Client: My target is a DUF6455 domain-containing protein from Hyphomicrobiales, possibly just one domain of it: MFSIRNLFDHSGNQLLFQAMLDKLGLRQAILTRHNSGTVMRRAEERCAECGREESCRIWLDEMDEPIEAPRFCRNHDLFERLKHDIEAEELLQTAR

The starting nanobody is: EVQLQASGGGLVQAGGSLRLSCAASGSRLLILDMAWYRQSPGKERELVAKSVGGRTTYADSVKGRFTISNDAAKNTVDLQMNSLKPEDTAVYYCNAEIYDMRRPSEGSPDVWGQGTQVTVSS

Computed backbone of the complex, before any changes:
């Protein structure tokens, strides 16, 4: 039997993922990917299973304008890929 | 350099309780993964408890009696030890994976604490 309490106990990790996107300025980059829905869902699943949510909250509260997610974040590689996508798009626009 | 300082050991009667604490020295640190080991004279160091990615594992000899936890606000790794037995007598060592927020692009090395003696009298 699923406990509704267990589902609510993990809901904070979805908020942490959203906070990280905003903190890094990557929300628009992830939303403009052609498979954004799948990417978002998988990233949120990684956060739901992370187990380091308190460390993540402290990091988000204390870091000022970070350029990179912490190396312990399970979505670190995703965030780096999104940063690369933004840089590539900017170079294409400048070349026009 | 980050150091872990263990405390809370001492002498206790069988059936008693102790709480060991292991504090990371420094500011802007996060304790990620953590473990407690113990070593009795003439024996090899053994794992007592560990927490990796939020999953805890305990040695069979301490299950139900010991609880590993951390307090991220205090940067401590704790081991609550209940129903202590004379065979729990040992030097206890903490180990933690520590992230340094001042060096955000670097990895998170494992750090060992100094031992703390626990002695359980019958």
């Amino acid at each position: 039997m699923f406990s509704i309490r267990n589902l609510f106990d993990h809901s904070g990790n979805q908020l942490l993922f959203q906070a990280m996107l905003d903190k890094l300025g990557l929300r628009q980059a992830i939303l403009t990917r052609h498979n954004s829905g799948t990417v978002m869902r998988r990233a949120e699943e990684r956060c739901a299973e992370c187990g380091r949510e308190e460390s993540c909250r402290i990091w988000l509260d204390e870091m000022d304008e970070p350029i990179e997610a912490p190396r312990f974040c399970r979505n670190h590689d995703l965030f780096e890929r999104l940063k690369h996508d933004i840089e590539a798009e900017e170079l294409l626009q400048t070349a026009r | 350099e980050v150091q872990l300082q263990a405390s809370g050991g001492g002498l206790v009667q069988a059936g008693g309780s102790l709480r060991l604490s292991c504090a990371a020295s420094g500011s802007r640190l996060l304790i990620l993964d953590m473990a407690w080991y113990r070593q009795s004279p003439g024996k090899e160091r053994e794992l007592v408890a560990k927490s990796v990615g939020g999953r805890t594992t305990y040695a069979d000899s301490v299950k139900g009696r010991f609880t590993i936890s951390n307090d991220a606000a205090k940067n401590t790794v704790d081991l609550q030890m209940n129903s202590l037995k004379p065979e729990d007598t040992a030097v206890y060592y903490c180990n933690a994976e520590i992230y340094d927020m001042r060096r955000p692009s670097e990895g998170s090395p494992d750090v060992w604490g100094q031992g703390t003696q626990v002695t359980v009298s019958s």

How does it sit?

Consultant: All structures and binding outcomes here are computed, not measured, and numbering is sequential along each chain. In CDR1, Arg28 and Asp33 form salt bridges with target Glu62 and Arg52, while Leu30 and Leu32 meet target Phe72. In CDR3, Tyr99 and Met101 lie against target Trp59, Glu97 pairs with target Arg52, and Ser105 hydrogen-bonds to target Glu68.

Client: What about Leu30 to Gly and Ile31 to Pro in CDR1, with Tyr99 to Pro in CDR3?

Consultant: This variant is predicted to bind far more weakly, with no reliable pose. Glycine and proline probably cannot replace Leu30's packing or Tyr99's ring, which hydrogen-bonds to target Trp59 and covers Pro70 and Phe72.

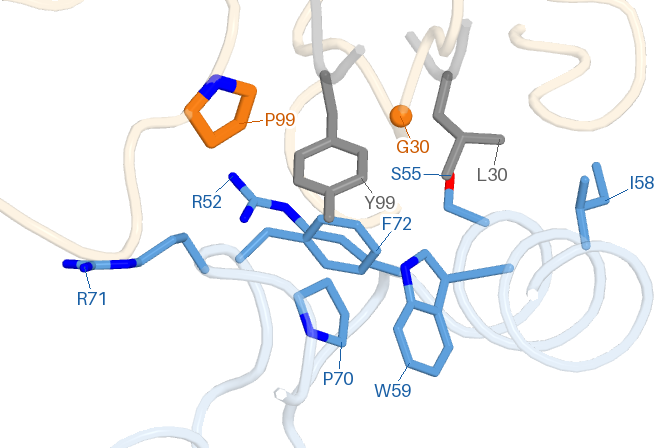
Tyr99 to Pro and Leu30 to Gly on the earlier pose, near target Trp59 and Phe72, with old side chains gray, new ones orange and target residues blue. Dashes in these pictures mark polar contacts in a single prediction; the text counts only contacts that most of the models share.

Client: And Leu30 to Ile, with Ser105 to Tyr in CDR3?

Consultant: The pair is predicted to bind more tightly and becomes the running best. Ile30 keeps target Ser55 and Ile58 but trades Phe72 for Trp59. Tyr105 rests along target Ile67 and Glu68 and hydrogen-bonds to the Ile67 backbone, plausibly covering more of that loop than serine can.

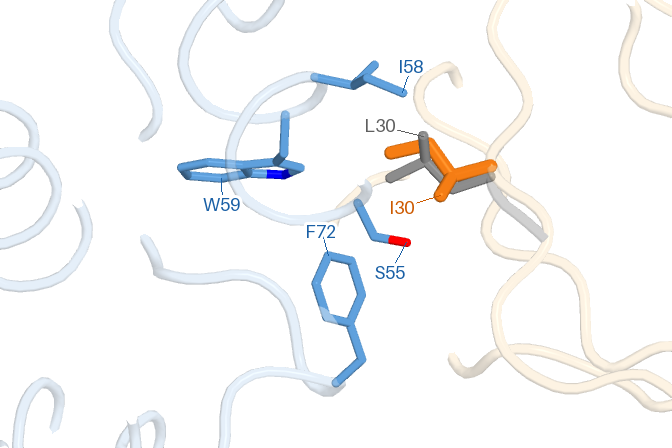
Leu30 to Ile, with target Ser55, Ile58, Trp59 and Phe72.

Client: Gly53 to Ala in CDR2, with Gly107 to Asn in CDR3?

Consultant: These are predicted to bind more tightly, so both join the running best. Alanine's methyl settles against target Gly51 and Arg52, which glycine only grazes, and binder Leu32 gains a backbone hydrogen bond to Arg52. Asn107 merely brushes target Arg71. A snugger fit around Arg52 may explain the gain.

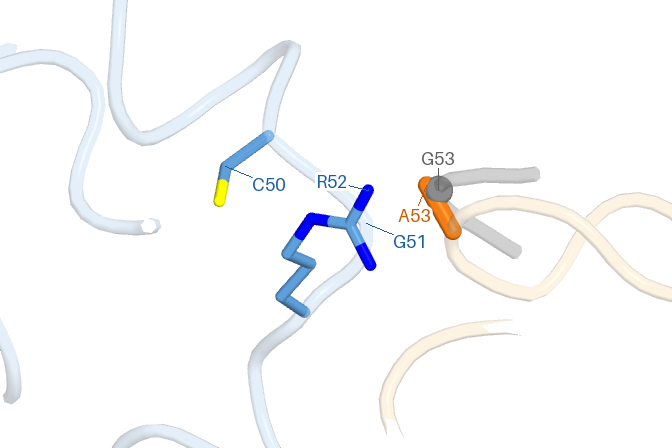
Gly53 to Ala, with target Cys50, Gly51 and Arg52.

Client: Met101 to Arg and Tyr105 to Glu, both in CDR3?

Consultant: Predicted binding is much weaker, and no dependable pose emerges. Charges replace side chains that lie against target Glu62, Met63, Ile67 and Glu68. Glu105 might also be repelled by Glu68.

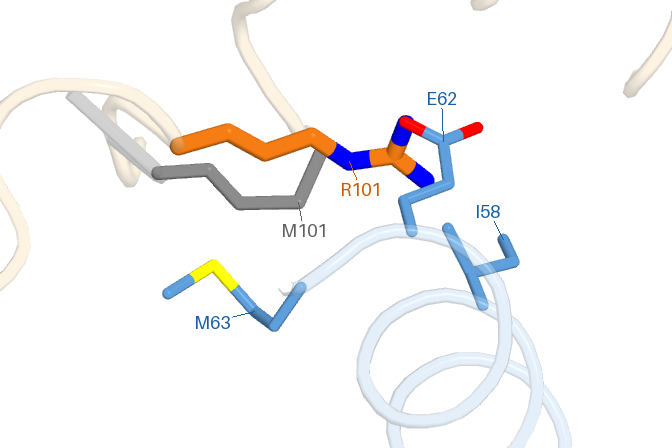
Met101 to Arg on the earlier pose, near target Glu62 and Met63.

Client: Val52 to Glu and Gly54 to Arg in CDR2?

Consultant: The variant is predicted to bind about as tightly as the running best, which stays. Binder position 52 makes no lasting contact either way. Arg54 extends across target Glu49, Cys50 and Gly51, but the added contact brings no net gain.

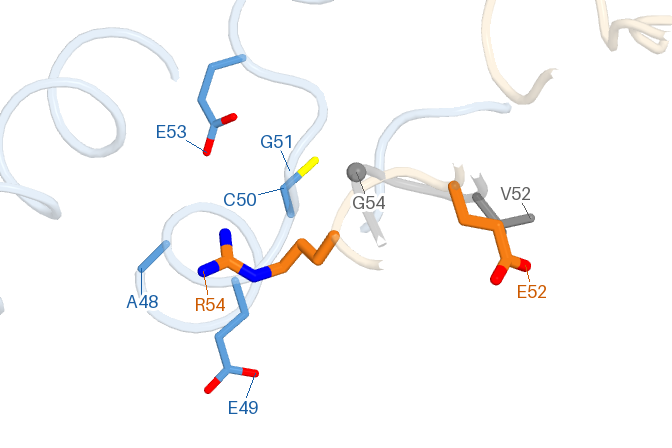
Gly54 to Arg and Val52 to Glu, with the old binder overlaid on the new pose, near target Glu49, Cys50 and Gly51.

Client: Arg28 to Lys, Ile30 to Thr and Asp33 to Asn, all in CDR1?

Consultant: Together they are predicted to bind far more weakly, and the pose is uncertain. Lysine keeps its charge, but threonine offers less nonpolar surface to target Ile58 and Trp59, and asparagine cannot form a salt bridge with target Arg52. Either could matter.

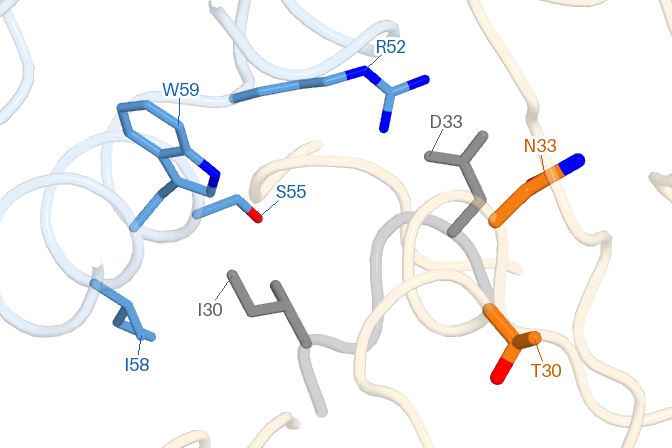
Ile30 to Thr and Asp33 to Asn on the earlier pose, near target Arg52, Ile58 and Trp59.

Client: Leu32 to Ala in CDR1, Arg55 to His in CDR2 and Glu97 to Tyr in CDR3?

Consultant: Much weaker binding is predicted, without a trustworthy pose. Binder Arg55 and Glu97 make little or no target contact in the running best, so one suspect is Ala32, likely too short to reach target Phe72 as leucine does.

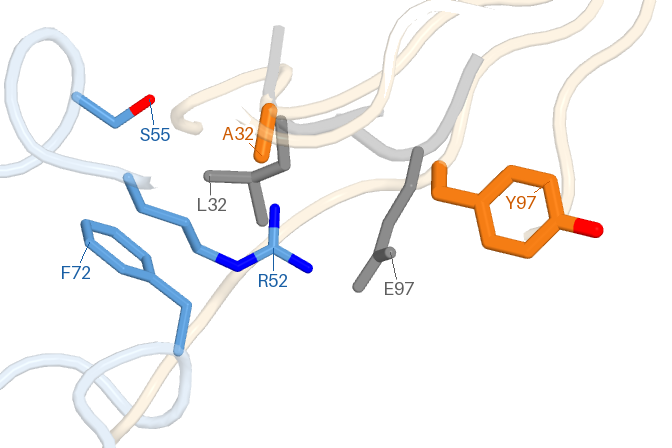
Leu32 to Ala and Glu97 to Tyr on the earlier pose, near target Arg52 and Phe72.

Client: Ala53 to Leu, Gly54 to Tyr and Tyr105 to Trp?

Consultant: This set is predicted to bind far more weakly. Leu53 keeps target Arg52 but loses Gly51, and Tyr54 only skims the surface. Trp105 retains the backbone bond to target Arg71 but, lacking tyrosine's hydroxyl, loses the bond to Ile67, along with the packing there. Extra bulk seems to fit poorly.

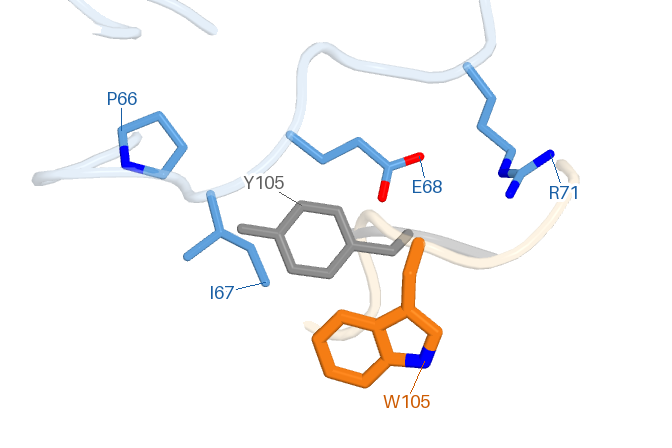
Tyr105 to Trp, with target Ile67, Glu68 and Arg71.

Client: Arg28 to Tyr, Gly54 to Ile and Arg55 to Tyr?

Consultant: The prediction is for substantially weaker binding. Neutral Tyr28 gives up the salt bridge to target Glu62, and the new CDR2 side chains add almost nothing. Binder Ile30 also shifts from target Trp59 to Phe72, and binder Ala53 loses its packing.

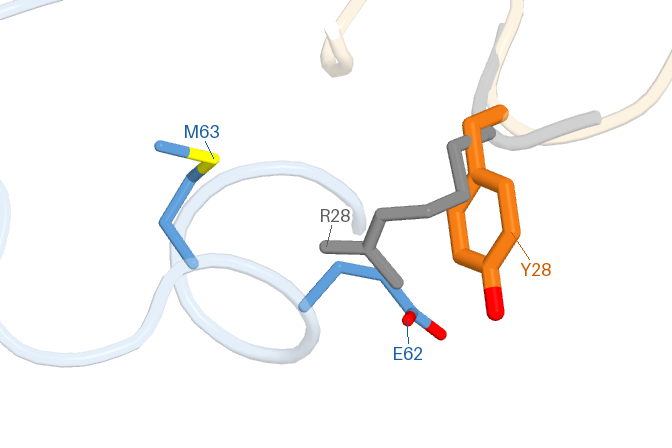
Arg28 to Tyr, with target Glu62 and Met63.

Client: Gly54 to Tyr, Tyr99 to His and Asn107 to Gln?

Consultant: These are predicted to bind much more weakly. The smaller His99 still meets target Trp59 and Phe72, but loses Pro70 and the hydrogen bond to Trp59. Binder Leu32 loses its backbone bond too. Tyr54 against target Gly51 and a restored salt bridge from binder Glu97 to target Arg52 apparently cannot compensate.

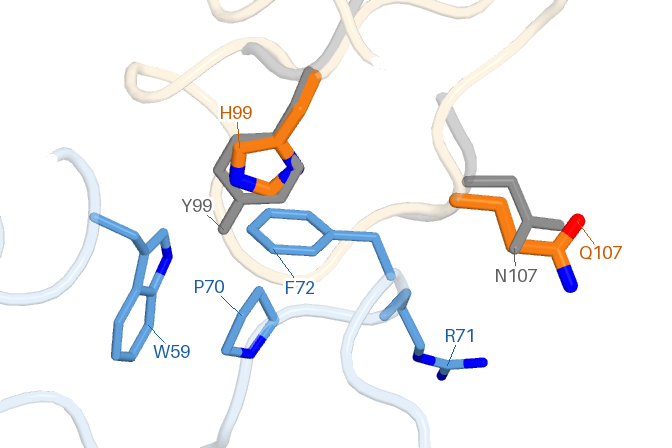
Tyr99 to His and Asn107 to Gln, with target Trp59, Pro70, Arg71 and Phe72.

Client: Asp33 to Gln and Arg55 to Thr?

Consultant: That variant is predicted to bind more weakly. Uncharged Gln33 drops the salt bridge to target Arg52, and binder Leu32 and Ala53 also let go of that arginine. Since Arg55 only grazes target Glu49, the lost acid is the likelier cause.

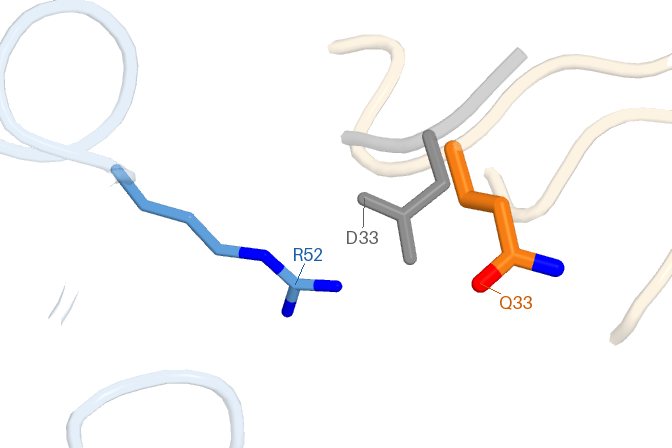
Asp33 to Gln, with target Arg52.

Client: Leu29 to Val in CDR1, Asp33 to Glu and Tyr105 to Pro?

Consultant: Predicted binding is far weaker, with no settled pose. Leu29 has no regular target contact to lose. Glu33 keeps the charge but may be too long, while proline removes the ring that lies on target Ile67 and Glu68.

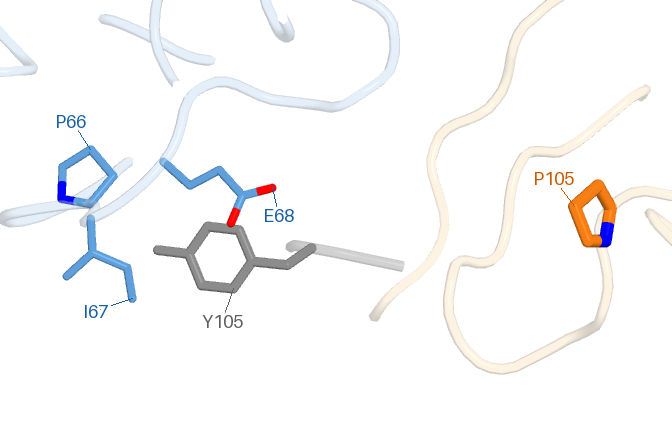
Tyr105 to Pro on the earlier pose, near target Pro66, Ile67 and Glu68.

Client: Gly54 to Arg, with Met101 to Phe and Pro109 to Tyr in CDR3?

Consultant: The trio is predicted to bind more tightly and becomes the running best. Phe101 keeps target Glu62 and Met63 and adds Trp59, a natural partner for an aromatic ring. Arg54 now forms a salt bridge with target Glu53, absent in its earlier variant. Position 109 stays off the interface. No single edit can take the credit.

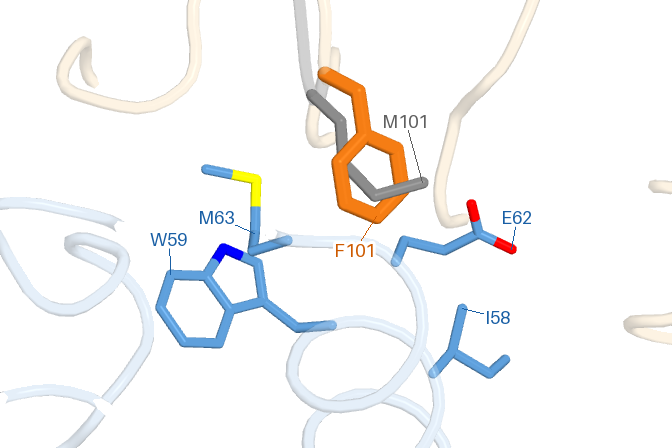
Met101 to Phe, with target Trp59, Glu62 and Met63.

Client: Arg28 to Lys, Phe101 to Trp and Asn107 to Arg?

Consultant: This combination is predicted to bind far more weakly. Lys28 preserves the salt bridge to target Glu62, and Arg107 still only brushes target Arg71, though their like charges may repel. Trp101 loses target Trp59, but the contacts hardly explain so large a drop.

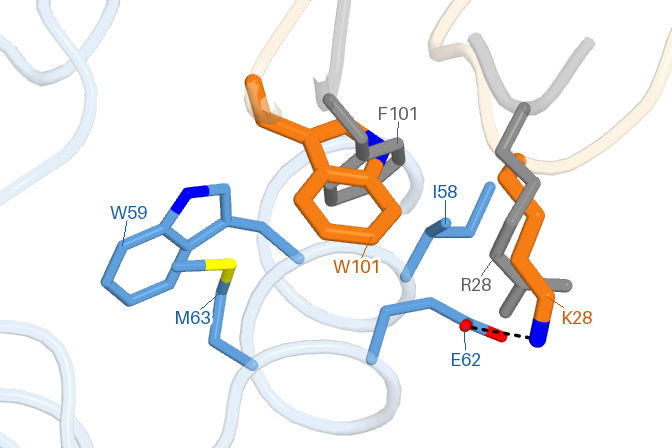
Phe101 to Trp and Arg28 to Lys, with target Trp59, Glu62 and Met63.

Client: Leu32 to Pro and Phe101 to His?

Consultant: Much weaker binding is expected, and the pose is unresolved. Proline lacks a backbone NH and may upset Leu32's hydrogen bond to target Arg52. Histidine is more polar than phenylalanine, perhaps a poor match for target Trp59 and Met63.

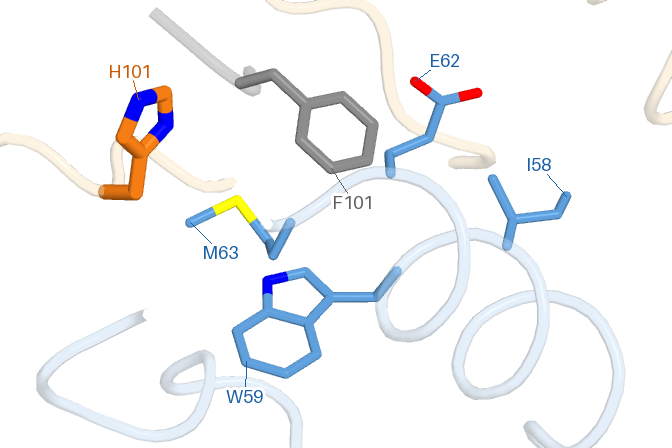
Phe101 to His on the earlier pose, near target Trp59, Glu62 and Met63.

Client: Arg28 to Ile and Tyr105 to Pro?

Consultant: The two are predicted to bind far more weakly. Ile28 loses target Glu62, and Pro105 leaves target Ile67, Glu68 and Arg71. Binder Tyr99 and Pro104 also part from target Trp59 and Met63, suggesting that much of CDR3 comes loose.

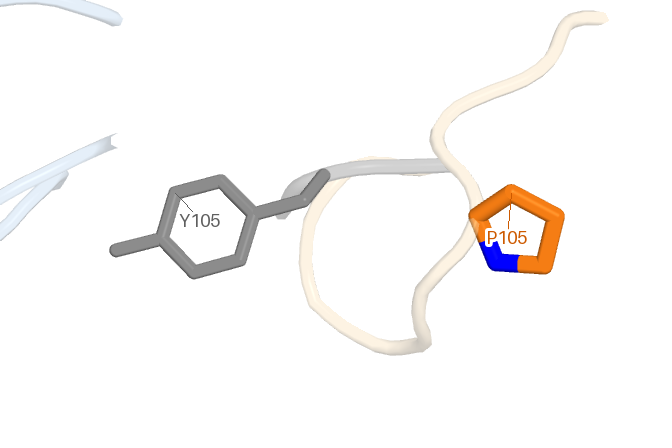
Tyr105 to Pro, with the old binder overlaid on the new pose and no target residue near enough to draw.

Client: Which design is best overall?

Consultant: The one carrying Ile30, Ala53, Arg54, Phe101, Tyr105, Asn107 and Tyr109. It has a confident modelled interface and is predicted to bind far more tightly than the start: EVQLQASGGGLVQAGGSLRLSCAASGSRLIILDMAWYRQSPGKERELVAKSVARRTTYADSVKGRFTISNDAAKNTVDLQMNSLKPEDTAVYYCNAEIYDFRRPYENSYDVWGQGTQVTVSS

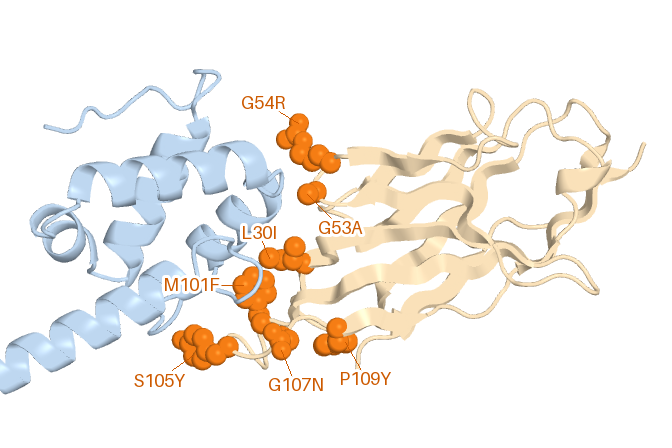
The final complex, with the target pale blue, the binder pale orange and side chains changed from the start as orange spheres.

Client: What does this target want from a binder?

Consultant: The predictions favor nonpolar packing around target Ile58, Trp59, Met63 and Phe72, supplied by Ile30, Leu32, Tyr99, Phe101 and Pro104. Matched charges flank it: Arg28 for target Glu62, Asp33 for target Arg52, and possibly Arg54 for target Glu53. A small Ala53 suits target Gly51, and Tyr105 offers both a ring and a hydroxyl to the target's Ile67 loop.

They disfavor variants that neutralize binder positions 28 or 33, shrink the packing residues, swap Tyr99, Phe101 or Tyr105 for other rings, or put proline at 32, 99 or 105. Because the edits come in groups, each individual preference remains an inference.